# Nanobody substitutions against an anti-sigma regulatory factor

The target is an anti-sigma regulatory factor from Eubacteriales.

Target sequence: MKSADTVSLCIPLKAEYVSVVRLTASGVASRAGFDIDSIEDIKVALSEVLGKIIENQPSIDRINIDFVLQGDGISVNIDIPESIPDLFNNEEDKFALAIIKSLMDDMEMIRQDHIVITMVKKLGKAV

Starting nanobody, numbered sequentially rather than by an antibody scheme: QLQLVESGGGLVQPGGSLRLSCEASGFTLSGLLNYWYRQAPGKQRELVAFIRLPGAIVYADSVKGRFTISRDNAKNTVYLQMNSLRPEDTAIYYCVTVILSDIDEPQYWGKGTPVTVSS

Modelled complex:
């Protein structure tokens, strides 16, 4: 397996910086070969995830996001060094989670003493 | 000026149907994020349905199988077909469009169309 290129962001965890994440996603996804519709799907999914994280008011003031360019798509990893028990565990968040899963080919969340969210979009996937 | 205008609400008996329309003027709905929200008296506003043109559709669990969101690009209109209506569907229904730009996420809300499901 060939090592993938990674673009990493560390941004303030504030609504006004979500647009910086979307701009980065647009550039990375364009480089990965995604069409406009797929790029918009990735950007919408990011806005939903980050919006819900911010709404849950974690104590951290920065967040790390990795865009991993793979030969067959892109993987976006979000690492939250804090436990947020209610994130995607309440009725208001279920709709946002359903939106994310409809736009991305895979989404996984590992939660223990911190949270790791991984979202995947594959090239050429239309399902 | 950018506008969303909802129509099609009204009074209907339980088990009945209504079709809500949301017509956009001043901008094109194709490729944008479209939501239907509703707010019952004394309750918080809730998401009902989502459509991202050309592709994704999501429904709240409480309306799955009864409501259908759709679009007509030629009429620049998003619809919500509501079947098997129940008293708990009584609410003001709002059409919302969100635009994701490089700078912000402007949201445009219609004024709402009331739906009452009552005997």
């Amino acid at each position: 397996m060939k090592s993938a290129d990674t673009v990493s962001l560390c941004i303030p965890l504030k609504a006004e910086y979500v647009s910086v994440v979307r701009l980065t996603a647009s550039g990375v996804a364009s480089r990965a070969g995604f069409d406009i519709d797929s790029i918009e799907d990735i950007k919408v999914a990011l806005s939903e995830v980050l919006g819900k994280i911010i709404e849950n008011q974690p104590s951290i003031d920065r967040i790390n996001i990795d865009f991993v360019l793979q030969g067959d798509g892109i993987s976006v990893n979000i690492d939250i060094p804090e436990s947020i028990p209610d994130l995607f565990n309440n009725e208001e968040d279920k709709f946002a989670l359903a939106i994310i899963k409809s736009l991305m080919d895979d989404m996984e969340m590992i939660r223990q003493d911190h949270i790791v969210i991984t979202m995947v979009k594959k090239l050429g996937k239309a399902v | 000026q950018l506008q969303l205008v909802e129509s099609g609400g009204g009074l209907v008996q339980p088990g009945g149907s209504l079709r809500l329309s949301c017509e956009a003027s001043g901008f094109t709905l194709s490729g944008l994020l479209n939501y239907w929200y509703r707010q019952a008296p004394g309750k918080q506003r809730e998401l009902v349905a989502f459509i991202r043109l050309p592709g994704a559709i999501v429904y709240a669990d409480s309306v799955k199988g009864r409501f259908t969101i759709s679009r007509d690009n030629a009429k620049n209109t998003v619809y919500l077909q509501m079947n098997s209506l129940r008293p708990e569907d009584t609410a003001i229904y709002y059409c919302v469009t969100v635009i994701l730009s490089d700078i912000d996420e402007p949201q445009y809300w219609g004024k709402g169309t009331p739906v009452t499901v009552s005997s």

All structures and binding effects described here are computed predictions, and none is an experimental measurement.

## Round 1: L33Q

L33Q, in CDR1, gives a far better predicted binder than the starting design and becomes the parent. Both leucine and glutamine rest against V44 on a target helix, so the direct contact is unchanged. The gains appear elsewhere: binder Y35 now meets target I99, and binder L53 meets target D37.

Glutamine can cover a valine with its methylene groups while ending in a polar amide, which may suit a site close to target E48. That is an inference, since no new hydrogen bond appears.

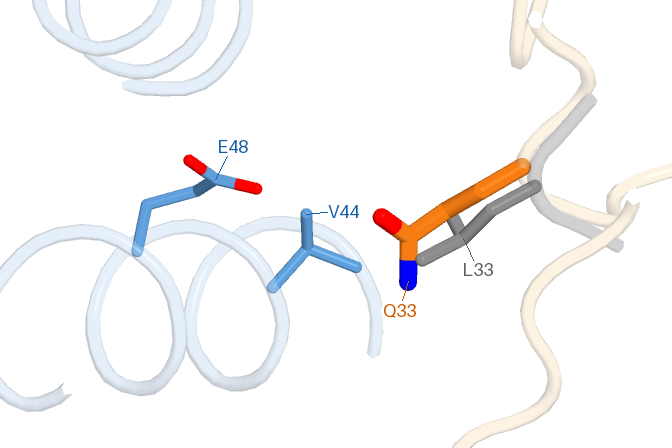
L33Q beside target V44 and E48, with the old side chain in gray, the new one in orange and target residues in blue. Only one of the repeated predictions is pictured each time, with dashes for its possible hydrogen bonds; the text counts only contacts that most of the models share.

## Round 2: R52F

R52F, in CDR2, is far inferior to the parent by the score and is dropped. The parent's arginine is well matched to an acidic stretch of target helix, where it hydrogen-bonds to the backbone of D37, lies against E40 and forms a salt bridge with D41.

The variant cannot be placed reliably on the target, so its contacts are unknown. Phenylalanine has neither a charge nor a side-chain donor, and the likely problem is that nothing in this version of the loop takes over the arginine's polar role.

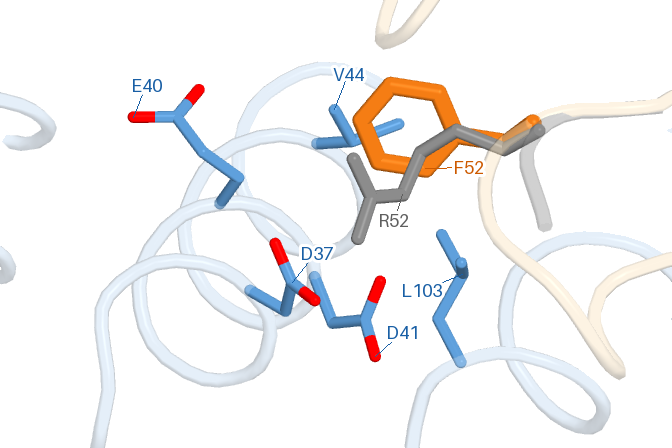
R52F with target D37, E40, D41, V44 and L103.

## Round 3: G55R

G55R, also in CDR2, is predicted to destabilize the complex, and the parent stays. Glycine only grazes target S102. Arginine reaches target D41 and forms a salt bridge, but also comes close to the positive charge of target K121.

Binder R52 gains a contact with target V44, while the Y35 and L53 contacts acquired in round 1 disappear. Repulsion and lost packing plausibly outweigh the new ion pair, and the loop may also miss the flexibility of glycine.

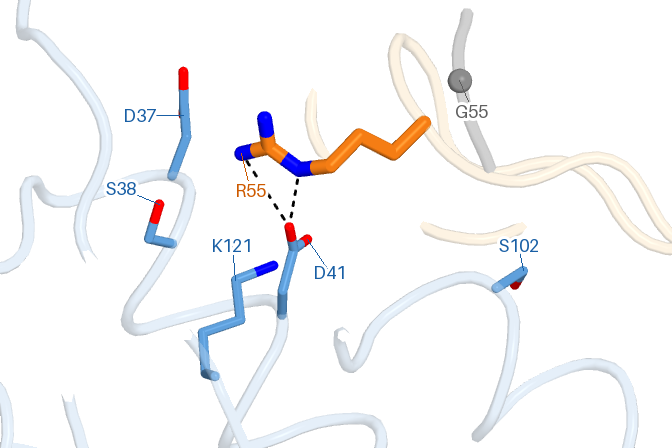
G55R with target D37, S38, D41, S102 and K121.

## Round 4: S101T

S101T, in CDR3, is about level with the parent by the score and is not adopted. Either residue hydrogen-bonds to target R22 through the backbone, an interaction that the extra methyl group leaves intact.

Its neighbours do change. Binder D102 gains a hydrogen bond to target S26 and a salt bridge with target K43, while binder D104 loses its backbone hydrogen bond to target R22. These effects may roughly cancel.

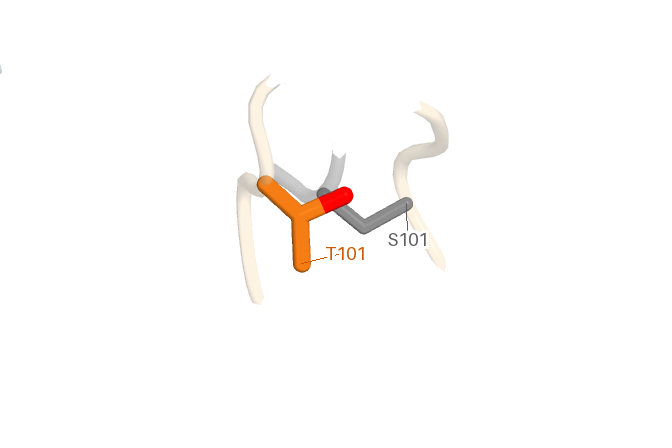
S101T, with no target residue near enough to be drawn.

## Round 5: I103F+E105R

The CDR3 pair I103F+E105R makes a much poorer predicted binder and is discarded. Binder I103 only brushes target S19 and R22, whereas phenylalanine settles against target L23. Binder E105 lies along target R22, pairs with its charge and hydrogen-bonds to target S47. Arginine exchanges all of this for a salt bridge with target E48.

Binder Y35 also loses its hold on target E48 and I99, and binder D104 loses its backbone bond to R22, although binder D102 gains a salt bridge with target K43. Reversing a charge beside R22 is a plausible cause, but this round cannot separate the two substitutions.

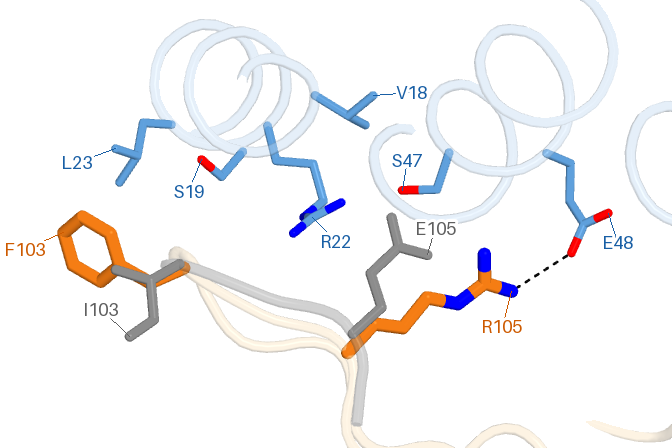
I103F+E105R with target V18, S19, R22, L23, S47 and E48.

## Round 6: D104S

D104S, in CDR3, is inferior by the score, so the parent keeps its aspartate. That residue makes a backbone hydrogen bond to target R22, while serine hardly reaches R22 at all.

Serine has the same backbone atoms, so the effect is probably indirect. The aspartate side chain may shape the loop, or its negative charge may draw this segment toward the target's arginine.

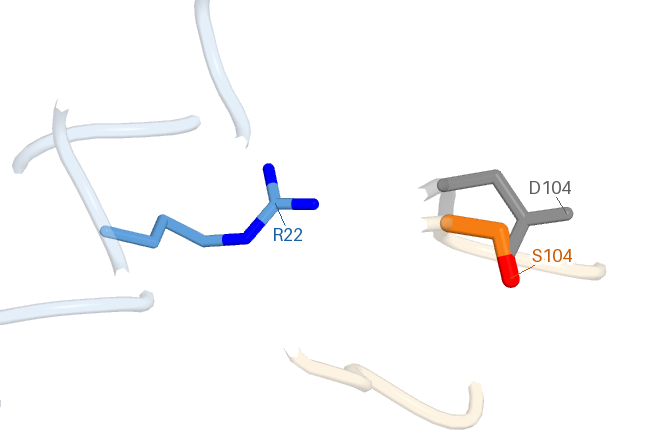
D104S with target R22.

## Round 7: Y35F+S101R

Y35F+S101R, spanning CDR1 and CDR3, is predicted to destabilize the complex greatly and is not kept. Removing the tyrosine hydroxyl eliminates the hydrogen bond to target E48, and the remaining ring only skims target I99. Arginine at binder position 101 loses the backbone bond to target R22 and finds no lasting partner.

Nearby, binder L100 leaves target R22 and K43 for E40, and binder D104 loses its bond to R22. Two parts of the interface are disturbed together, so neither substitution can take the blame alone.

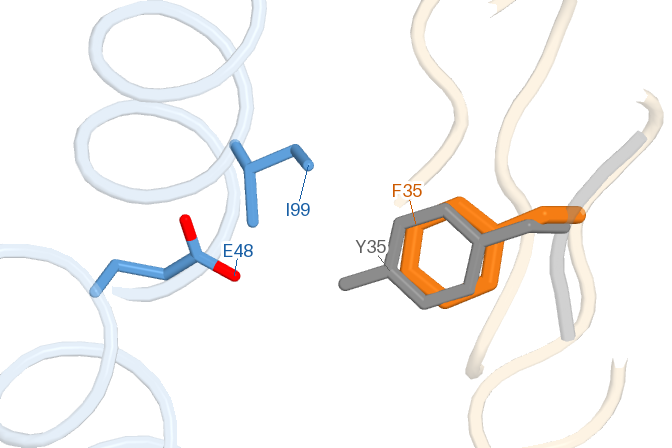
Y35F with target E48 and I99.

## Round 8: R52F+L53N

R52F+L53N, in CDR2, yields a better predicted binder and joins L33Q in the new parent. F52 gives up the arginine's polar bonds to target D37 and D41 and lies against target E40, V44 and L103. At position 53, leucine's contact with D37 gives way to a hydrogen bond from asparagine to D41. Binder L100 also gains contact with target S47.

R52F alone fares very poorly on the same parent in round 2, so L53N makes the difference when F52 is present. The pair seems to divide the work, with asparagine satisfying D41 and the ring covering nonpolar surface. L53N is not tested alone.

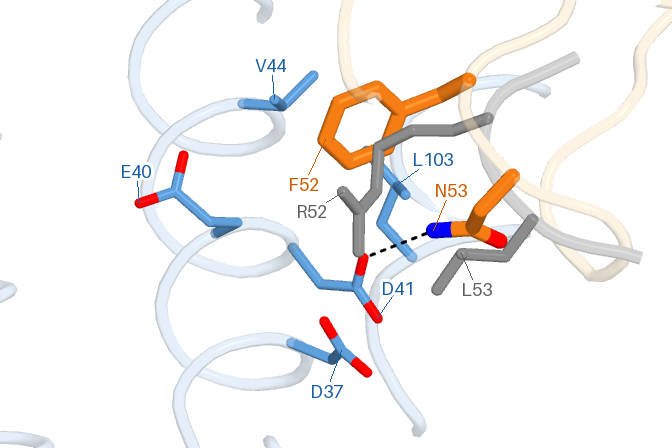
R52F+L53N with target D37, E40, D41, V44 and L103.

## Round 9: E105R

E105R by itself is far inferior to the new parent by the score and is rejected. The CDR3 glutamate's packing and salt bridge with target R22, and its hydrogen bond to target S47, are again replaced by a salt bridge with target E48.

The losses spread along the binder loop: L100 leaves target S47, and D102 and D104 lose their backbone bonds to target S19 and R22, respectively. The charge reversal is therefore enough for a large penalty without I103F, probably because the glutamate anchors CDR3 around R22.

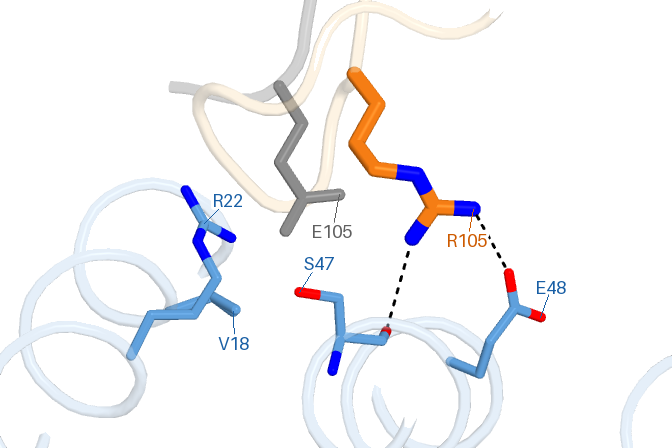
E105R with target V18, R22, S47 and E48.

## Round 10: S101T

On the current parent, S101T is predicted to stabilize the complex and is carried forward. Threonine retains serine's backbone hydrogen bond to target R22, and no other contact changes, so the contacts do not explain the gain.

A beta-branched residue may help hold CDR3 in a useful shape. Any such benefit depends on context, since the same substitution is neutral in round 4, before the CDR2 changes. There it costs the backbone bond between binder D104 and R22, which survives here.

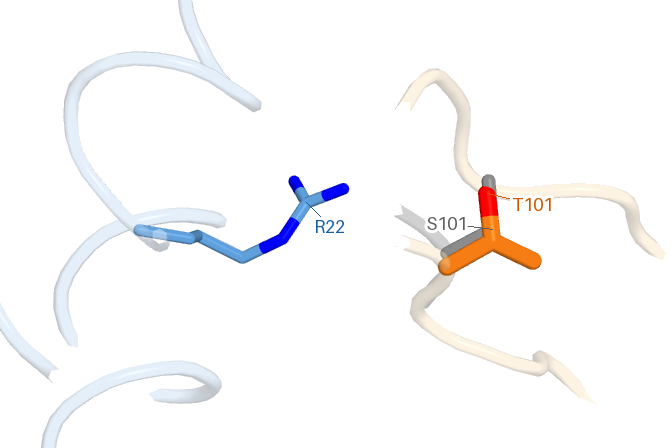
S101T with target R22.

## Round 11: T101M

T101M produces a much poorer predicted binder, and threonine stays. Methionine preserves the position's own backbone hydrogen bond to target R22, but binder D104 loses its bond to the same residue.

That loss may not account for the whole drop, because round 4 absorbs it, albeit with compensating contacts. Together with the S101R variant in round 7, the result suggests that long side chains fit this part of the loop less well than serine or threonine.

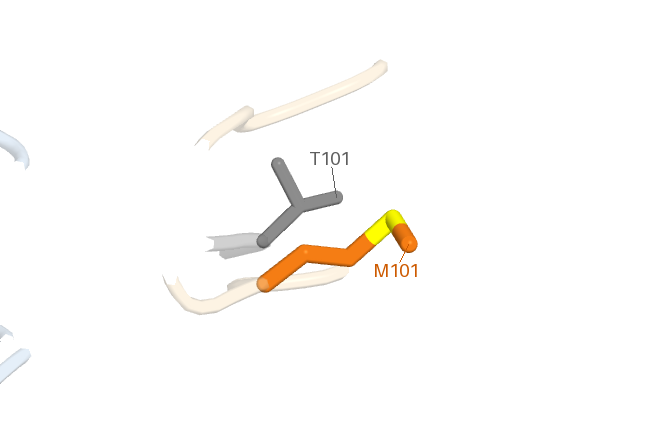
T101M, with no target residue close enough to appear.

## Round 12: Q33Y+I103N

Q33Y+I103N, in CDR1 and CDR3, is far inferior by the score and leaves the parent unchanged. Tyrosine sits against target V44 as glutamine does, and asparagine, like isoleucine, makes only a glancing contact with target S19.

The contacts offer no explanation. The aromatic ring might be too bulky for the space beside V44, or isoleucine might support the shape of CDR3, but neither substitution is tested separately.

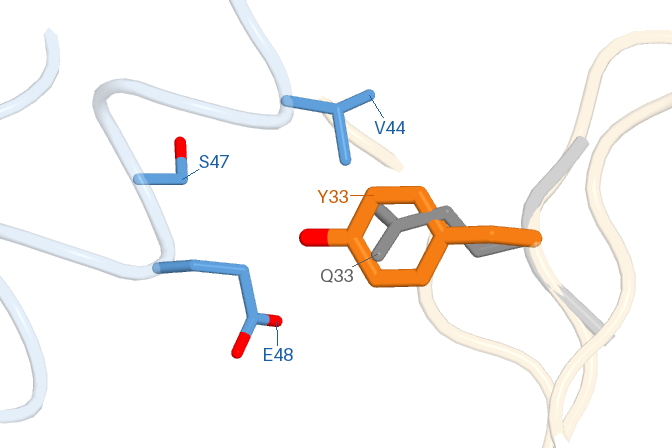
Q33Y with target V44, S47 and E48.

## Round 13: E105R

E105R, now on the parent carrying T101, is again predicted to destabilize the complex severely and is set aside. As before, arginine pairs with target E48 and gives up the glutamate's interactions with target R22 and S47.

This time no contacts are lost elsewhere, yet the penalty remains large. That points to the exchange at position 105 itself: a salt bridge with E48 appears to be a poor replacement for an acid seated between R22 and S47.

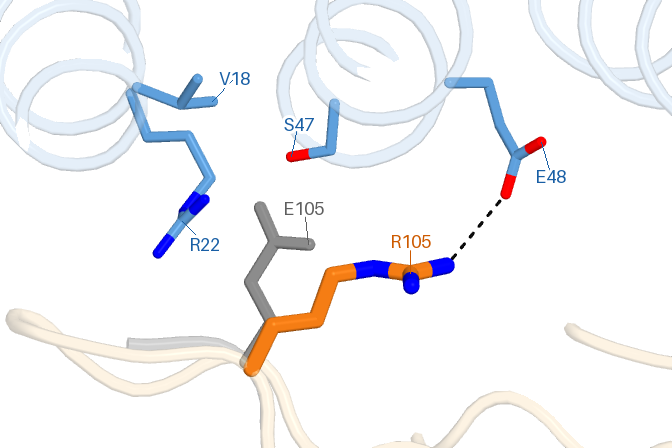
E105R with target V18, R22, S47 and E48.

## Round 14: F50V

With F50V, in CDR2, the nanobody is a far poorer predicted binder, so the parent is retained. The parent's phenylalanine lies against target F95 and I99, on a hydrophobic helix face that binder L47, V58 and A60 also help cover.

The variant has no dependable modelled placement, so valine's contacts cannot be described. It is nonpolar but much shorter, and would probably leave a gap in this cluster.

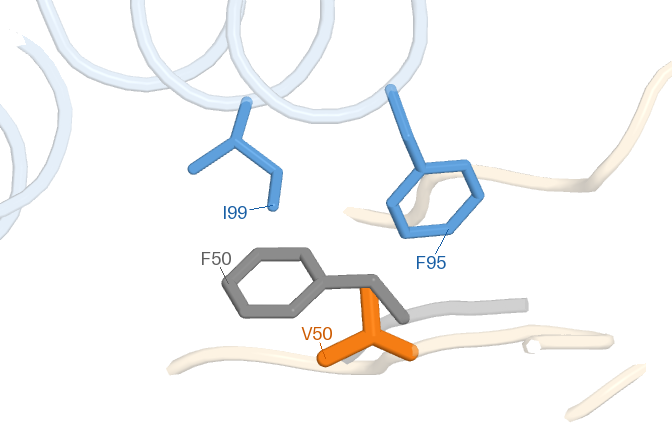
F50V with target F95 and I99.

## Round 15: N53D

N53D, in CDR2, is inferior to the parent by the score and is not taken up. Asparagine hydrogen-bonds to target D41, whereas aspartate scarcely contacts it. Binder D102 also loses its backbone bond to target S19.

The two side chains are almost the same size, so chemistry is the likely cause. A donor amide becomes a carboxylate facing another carboxylate, which supports the reading of N53 as the polar partner for D41.

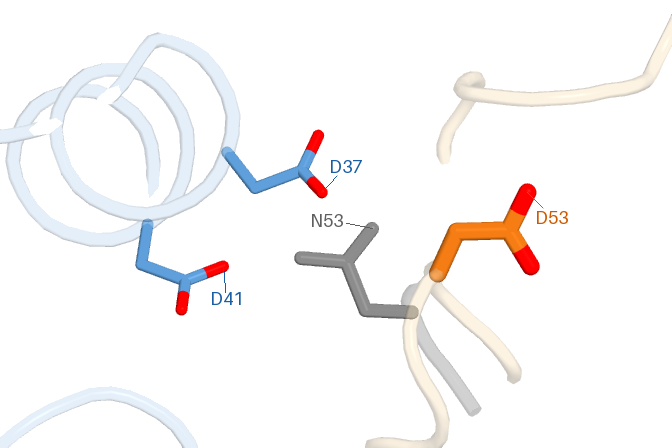
N53D with target D37 and D41.

## Round 16: F50I

F50I is predicted to destabilize the complex sharply, and the parent keeps phenylalanine. The substitution removes the ring that meets target F95 and I99, and the variant's position on the target is too uncertain to assign new contacts.

Isoleucine is larger than valine but also fails to replace the ring. Hydrophobicity alone therefore seems insufficient. The site may need the reach and flat face of an aromatic residue, or may tolerate beta-branching poorly.

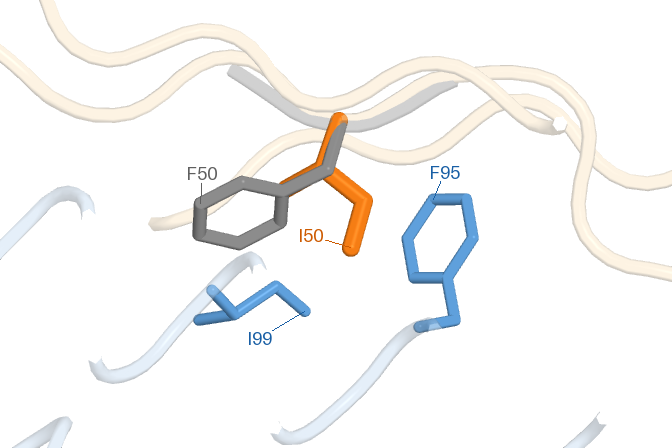
F50I laid onto the parent's pose, with target F95 and I99.

## The best design and what the target favors

The best design is the parent established in round 10, L33Q+R52F+L53N+S101T. It is a far better predicted binder than the start, and its interface is modelled with confidence.

Final sequence: QLQLVESGGGLVQPGGSLRLSCEASGFTLSGLQNYWYRQAPGKQRELVAFIFNPGAIVYADSVKGRFTISRDNAKNTVYLQMNSLRPEDTAIYYCVTVILTDIDEPQYWGKGTPVTVSS

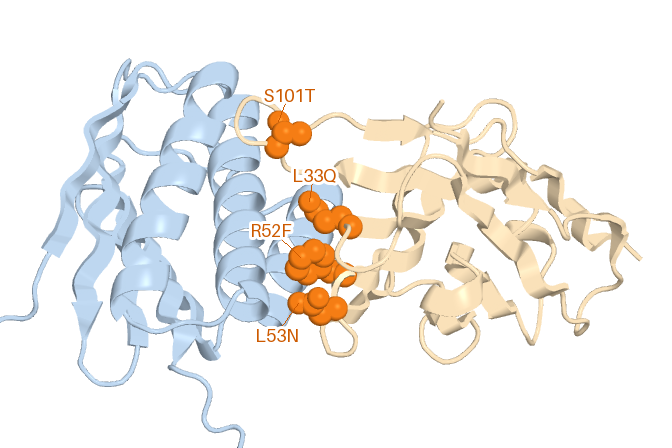
The whole final complex, with the target in pale blue, the binder in pale orange and side chains that differ from the start as orange spheres.

On the hydrophobic face formed by target F95, A98 and I99, the predictions favor phenylalanine at binder position 50, surrounded by nonpolar L47, V58 and A60. Binder D61 adds a salt bridge with target K94, though of these positions only 50 is varied. Binder Y35 links target I99 to E48 through its ring and hydroxyl, and appears worth keeping, although its only replacement comes in a pair.

Around target D41 and V44, the predictions favor glutamine at binder position 33 and a hydrogen-bond donor for D41. Binder R52 can supply that donor, but F52 together with N53 does better.

Around target R22, they favor an acidic CDR3. Binder E105 engages target R22 and S47, D104 and a compact T101 provide backbone bonds to R22, and L100 covers target R22, K43 and V44.

The predictions argue against valine or isoleucine at binder position 50, F52 without a neighbouring donor, an acid at 53, arginine at 55 or 105, long side chains at 101 and serine at 104. They favor preserving these contact networks over adding a salt bridge that disrupts them.